Engineer: The target is the RNA polymerase sigma-70 factor from Bacteroidales, possibly a single domain of it.

Target sequence: MEKFGKTSFKDTYSQYYKKAFYFAKSYVHDDLAAEDIAAESLIALWEKMKESQIDYEIPLLLTILKNKSLDYLKHEAIKMTAYEAISDWKRQELSFRISALEEFIPNDIFSEEITNIFRKALSQLPEQTRKVFIMSRFQDKSNKNIAEELNISVKGVEYHISKALRSLKISLKDYLPLLLFFIEHN

Starting binder: SSEEADDQLVDLITELVKARKNKESRAVIKSILEKIADHLEDNPVDPDLQKFGKSLIRILGNQ

Modelled complex:
């Protein structure tokens, strides 16, 4: 049996599983499907990283997530075509999600330009707001833990996260898929 | 320990990935999935790793 470093695999799925789940769920609107797409995508990433020793796992993961989510949605669209009783608004809404996902370009997420835009947007946040946001979204700390570490209320933590999200939505409006991958935690 | 149980599950998942890459038979894939299922039933593991393992059983067990 070939072994990965224990920390590497555990760190990889811990770092990306929740983000992959929320990315998939934002398109497929089904918890079980999103769990399965996320798991399948991490396995595919794991297989490719071992084969190619890819330095940029996030664009690769987002490419896999996009393709598997599209496969699921297109399969759902075929099922809807077979069921004449499905309302036109459901078909249109599904078509919108497919089109939005098709327009997403994963490789742009790691351009030096996009990295600089994201860094600049974070630097424009007030210091406490930026610190809370980073602890929540990049360090995966609960609101309660953040409150304890910063000696503020849980409501104060929620205020800072809400403020950060509003500001980042304005600053990153042209980069919505990046926003969905890094910012959606619910 | 929970850390040892996590490590053992990681080893089983690695075995699964190798078998898929080598295009092993459905019987081989199913055997590894059964080992994963048995491990999850017998051992507490990290909750996210448990969900991951259960997803693999669900996705690949029905191929």
């Amino acid at each position: 049996m070939e072994k990965f470093g224990k920390t590497s695999f555990k760190d990889t799925y811990s770092q990306y599983y929740k983000k992959a789940f929320y990315f998939a769920k934002s398109y497929v609107h089904d918890d079980l499907a999103a769990e399965d797409i996320a798991a399948e995508s991490l396995i595919a990433l794991w297989e490719k990283m071992k084969e190619s020793q890819i330095d940029y796992e996030i664009p690769l993961l987002l490419t896999i997530l996009k393709n598997k989510s599209l496969d699921y949605l297109k399969h759902e669209a075929i099922k809807m075509t077979a069921y004449e009783a499905i309302s036109d608004w459901k078909r249109q809404e599904l078509s919108f999600r497919i089109s939005a996902l098709e327009e997403f370009i994963p490789n742009d997420i790691f351009s030096e330009e996009i990295t600089n835009i994201f860094r600049k947007a974070l630097s424009q946040l007030p210091e406490q707001t930026r610190k809370v946001f980073i602890m929540s979204r990049f360090q995966d700390k609960s609101n309660k833990n953040i409150a304890e570490e910063l000696n503020i209320s849980v409501k104060g933590v929620e205020y800072h996260i809400s403020k950060a999200l509003r500001s980042l939505k304005i600053s990153l409006k042209d980069y919505l898929p990046l926003l969905l991958f890094f910012i959606e935690h619910n | 320990s929970s850390e040892e149980a996590d490590d053992q599950l990681v080893d089983l998942i690695t075995e699964l990935v190798k078998a898929r890459k080598n295009k092993e038979s459905r019987a081989v894939i199913k055997s590894i999935l059964e080992k994963i299922a048995d491990h999850l039933e017998d051992n507490p593991v990290d909750p996210d790793l448990q969900k991951f393992g259960k997803s693999l059983i669900r996705i690949l067990g029905n191929q």

Analyst: All structures and effects on binding here are computed estimates, untested by experiment.

Engineer: The first mutant changes the binder by V10I, D11W, L12M and I59H. In helix 1, V10 grazes target F9, while D11 and L12 make no lasting contact. In helix 3, I59 rests against target D36 and E40. Is this an improvement or a regression?

Analyst: A predicted regression, so the starting design remains the running best. No reliable binding pose emerges, and the loss cannot be assigned to any one edit.

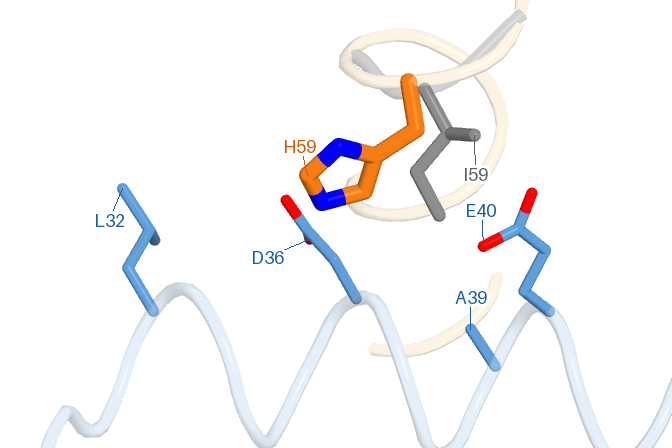
I59H is overlaid on the earlier pose near target D36 and E40, with the old side chain gray, the new one orange and target residues blue. In every panel, a dashed line is a polar contact in that particular model; only those that persist from model to model count as bonds in the text.

Engineer: Binder D48, in helix 3, lies against target Y17. Does D48M compromise binding?

Analyst: No, it is a large predicted improvement and becomes the running best. Methionine keeps Y17 and also reaches target K18 and F21. A nonpolar side chain probably suits these aromatic rings better than a carboxylate, which is costly to shield from water. Other contacts rearrange too, with binder K51 gaining a salt bridge to target E35.

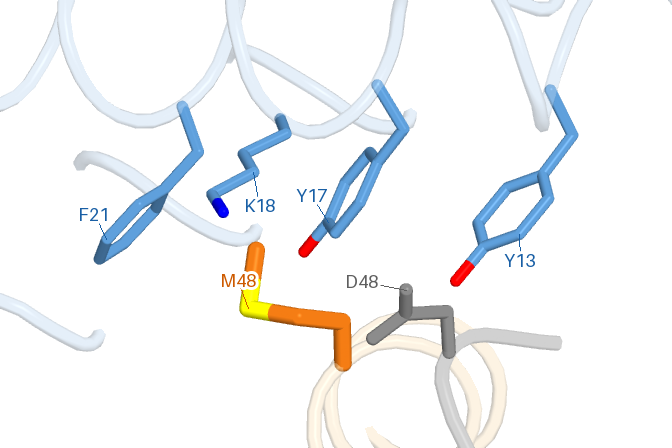
D48M is shown with target Y17, K18 and F21.

Engineer: Next come T14F, V17D, M48I and S55N. Binder T14 brushes target F9, V17 nestles against F9, I43 and W46, M48 covers Y17, K18 and F21, and S55 hydrogen-bonds to D36. Should this count as a gain of binding?

Analyst: No, it is predicted to lose heavily, with no dependable pose. Placing aspartate against a hydrophobic patch is a plausible cause, though the other edits may contribute.

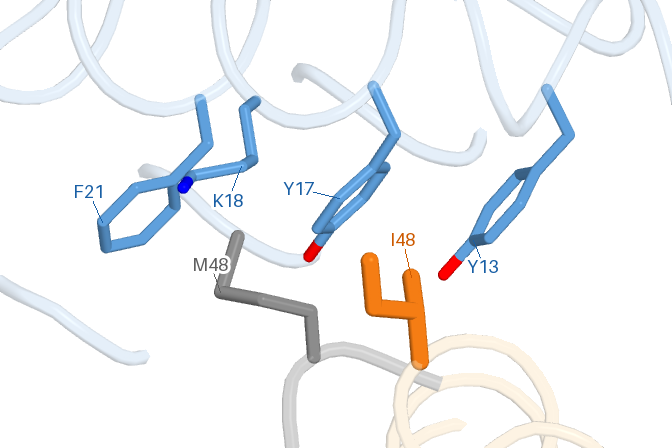
M48I is shown with target Y17, K18 and F21.

Engineer: Take R20K, L49S, F52I and I59Y. Binder R20 forms a salt bridge with target E47, and L49 meets Y13 through packing and a backbone hydrogen bond. Binder F52 sits among target F9, Y13, Y17 and A39, with I59 against D36 and E40. Improvement or regression?

Analyst: A large predicted regression, without a trustworthy pose. Shrinking both L49 and F52 may leave the target's aromatic cluster poorly covered, but neither edit is isolated here.

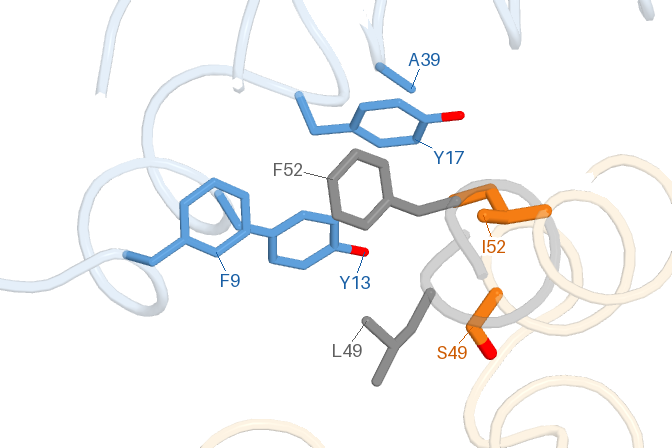
F52I and L49S are overlaid on the earlier pose beside target F9, Y13, Y17 and A39.

Engineer: Binder D7, in helix 1, makes a salt bridge with target K10. Does D7E compromise binding?

Analyst: No, it roughly matches the running best in the prediction and is not kept. Glutamate only skims K10, and binder V17 loses target I43. The salt bridge seems to contribute little, perhaps because water competes for both charges.

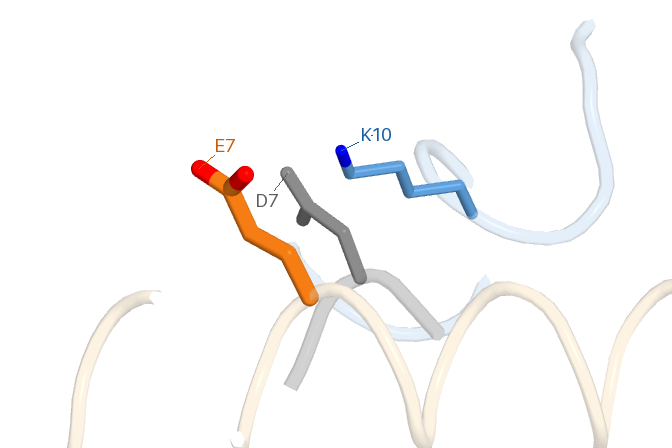
D7E is shown with target K10.

Engineer: Now K21R, M48D, K51Q and F52V. Binder K21 and K51 form salt bridges with target E51 and E35, respectively. Binder M48 and F52 cover the target's aromatic cluster, both touching Y17. Is this a gain-of-binding mutant?

Analyst: No, predicted binding falls sharply, and no pose is convincing. It restores the less favorable aspartate at 48, removes the ring at 52 and neutralizes 51, any of which could hurt.

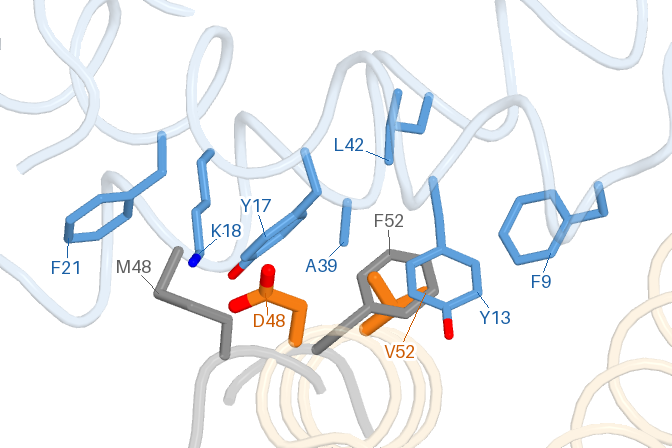
F52V and M48D are shown with target F9, Y13, Y17, F21 and A39.

Engineer: What about I59V alone? Binder I59 leans on target D36 and E40. Is that better or worse than the running best?

Analyst: Worse, by the prediction. Valine touches the same two residues, while binder V17 trades target F9 for E47 and binder F52 picks up target I43. The contacts offer no clear explanation, though one fewer carbon may make for a looser fit.

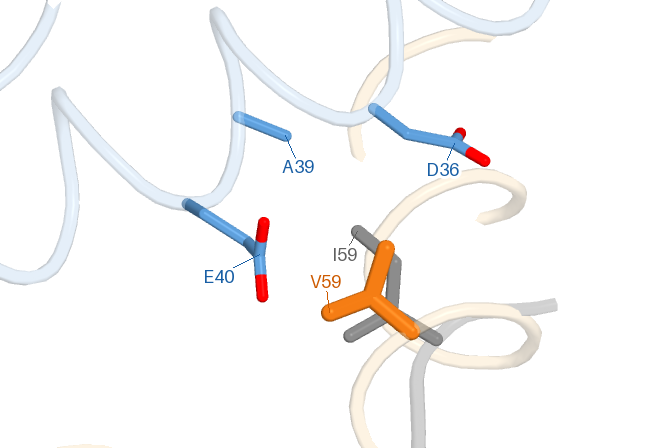
I59V is shown with target D36, A39 and E40.

Engineer: Consider V10W, V17H, K51R and R58Y. Binder V10 touches target K10, and V17 meets F9, I43 and W46. Binder K51 pairs with target E35, and R58 with both E35 and D36. Do these edits compromise binding?

Analyst: Yes, severely in the prediction, which finds no reliable pose. A polar ring at 17 and the lost charge at 58 are both suspects, but their effects cannot be separated from the rest.

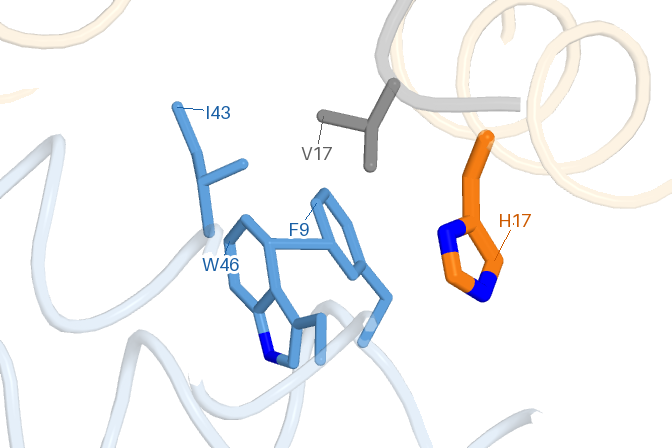
V17H is shown with target F9, I43 and W46.

Engineer: Binder T14, in helix 1, makes only glancing contact with target F9. Should T14D be considered a gain?

Analyst: No, it is predicted to lose binding. Aspartate grazes target F9 and W46, and binder V17 loses its contact with F9. In this pose the carboxylate sits near aromatic rings without an evident polar partner, which may be the cost.

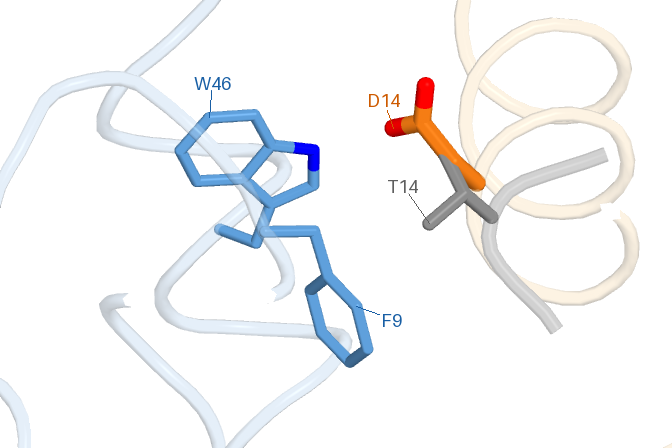
T14D is shown with target F9 and W46.

Engineer: Binder V10, also in helix 1, rests on target K10. Is V10F an improvement or a regression?

Analyst: A predicted improvement, and it joins M48 in the running best. Phenylalanine retains target K10 and extends to Y13. That added aromatic packing probably outweighs the loss of the salt bridge between binder K51 and target E35.

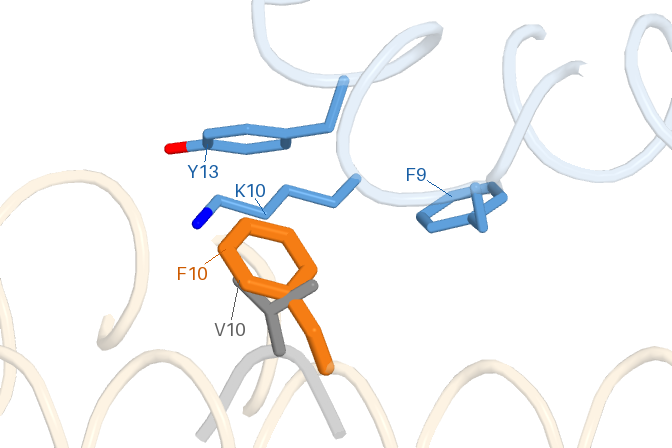
V10F is shown with target F9, K10 and Y13.

Engineer: Next are M48V, L49W, R58F and I59H, all in helix 3. Binder M48 touches target Y17 and K18, and L49 meets Y13. Binder R58 contacts target L32 and pairs with D36, while I59 lies on D36 and E40. Does this compromise binding?

Analyst: Yes, the predicted loss is large, and the pose is undetermined. Tryptophan might crowd target Y13, and phenylalanine cannot form a salt bridge with D36, but these remain guesses.

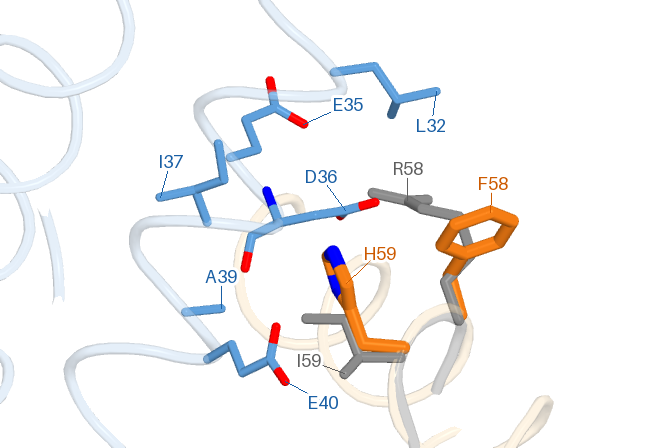
I59H and R58F are overlaid on the earlier pose near target L32, E35, D36 and E40.

Engineer: Then T14D, R20H, M48V and K51R. Binder T14 brushes target F9, R20 has a salt bridge to E47, M48 lies against Y17 and K18, and K51 touches E35. Is this a gain of binding?

Analyst: Yes, it is predicted to gain, and all four edits enter the running best. Binder D14 hydrogen-bonds to the backbone of target F9, and H20 hydrogen-bonds to E47. Binder V48 keeps target Y17, while R51 forms a salt bridge with E35. T14D was unfavorable alone in an earlier background, so it may be tolerated now that it has a partner, or the other edits may offset it. No single edit can take the credit.

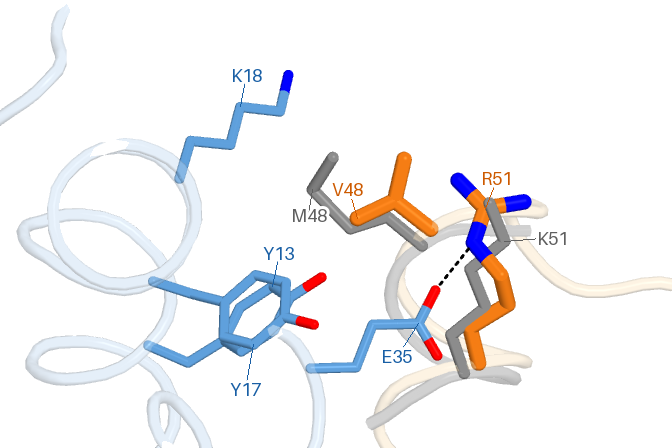
M48V and K51R are shown with target Y17, K18 and E35.

Engineer: Take F10I, S55I, R58Q and I59V. Binder F10 rests on target K10 and Y13, and S55 hydrogen-bonds to D36. Binder R58 pairs with target E35 and D36, and I59 touches D36, A39 and E40. Improvement or regression?

Analyst: A steep predicted regression, with no credible pose. The mutant gives up the ring at 10, a hydroxyl and a positive charge facing the target's acidic patch, and it includes I59V, already unfavorable alone. Several losses may be adding up.

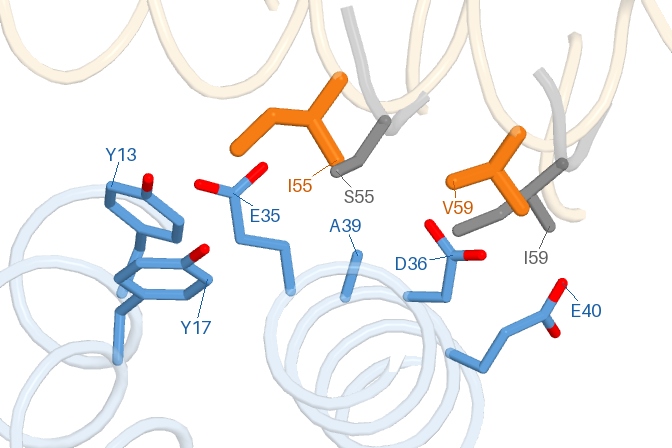
I59V and S55I are shown with target E35, D36, A39 and E40.

Engineer: Now F10V, K21M, F52I and I59A. Binder F10 meets target K10 and Y13, and K21 lies along W46, E47 and K50. Binder F52 contacts target F9, Y13, Y17 and A39, and I59 contacts D36, A39 and E40. Do these edits compromise binding?

Analyst: Yes, greatly in the prediction, and no pose can be trusted. Three hydrophobic side chains shrink at once, which likely strips away packing, though each one's share is unknown.

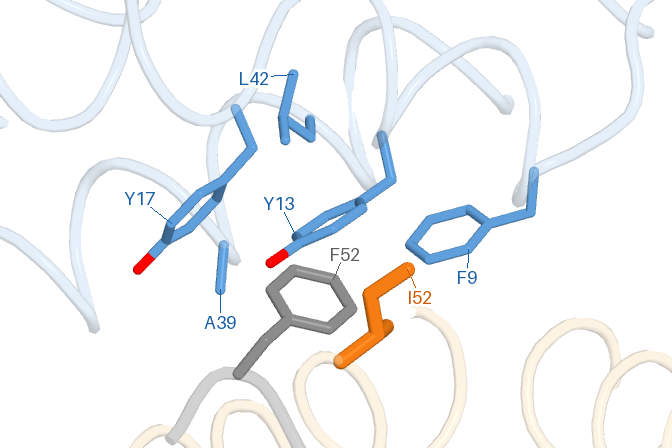
F52I is shown with target F9, Y13, Y17 and A39.

Engineer: And F52I by itself, where the binder's ring sits among target F9, Y13, Y17 and A39? Is that a gain of binding?

Analyst: No, it is a large predicted loss. Isoleucine keeps Y13, Y17 and A39 but no longer reaches F9, and the pose shifts. Binder I13 also loses target F9, and binder F10 moves from target Y13 to F9. The broad ring probably seats the binder in a way that a smaller, branched side chain cannot. This could also help explain the failures of the combinations that replaced F52.

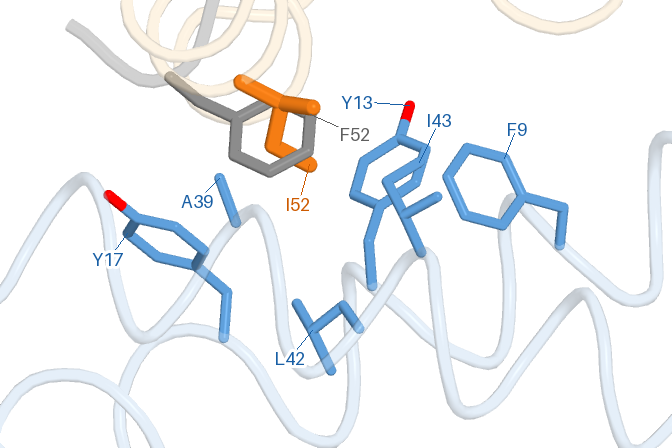
F52I is shown with target F9, Y13, Y17 and A39.

Engineer: Which design is best overall?

Analyst: The one carrying V10F, T14D, R20H, D48V and K51R relative to the start. It is predicted to bind far better than the starting design, with a confidently modelled interface.

Final binder: SSEEADDQLFDLIDELVKAHKNKESRAVIKSILEKIADHLEDNPVDPVLQRFGKSLIRILGNQ

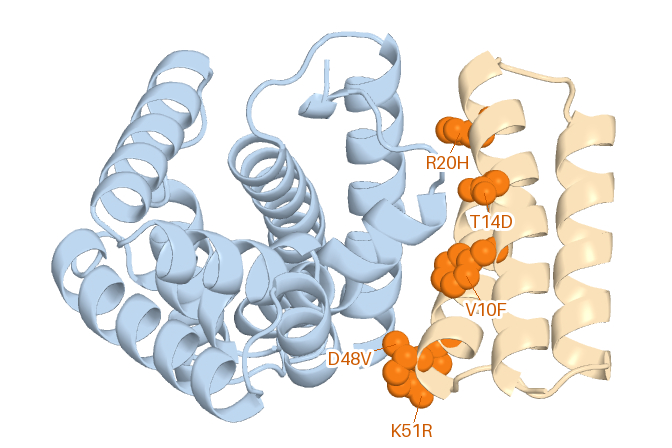
The final complex shows the target in pale blue, the binder in pale orange and the side chains that differ from the start as orange spheres.

Engineer: What does this target want from a binder?

Analyst: Above all, the predictions favor nonpolar coverage of target F9, Y13 and Y17. That means phenylalanine at binder positions 52 and 10, and a hydrophobic residue at 48, where methionine beats aspartate and valine serves in combination. Binder I13, V17, L49 and L56 complete the packing against target F9, W46, Y13 and I43.

At the target's acidic patch, the favored design places R51 and R58 against E35, with R58 and S55 engaging D36. Binder H20 hydrogen-bonds to target E47. These polar choices are less certain, since none is varied alone.

The predictions argue against trimming binder F52 or I59, and against putting a carboxylate beside the target's aromatic rings without a polar partner.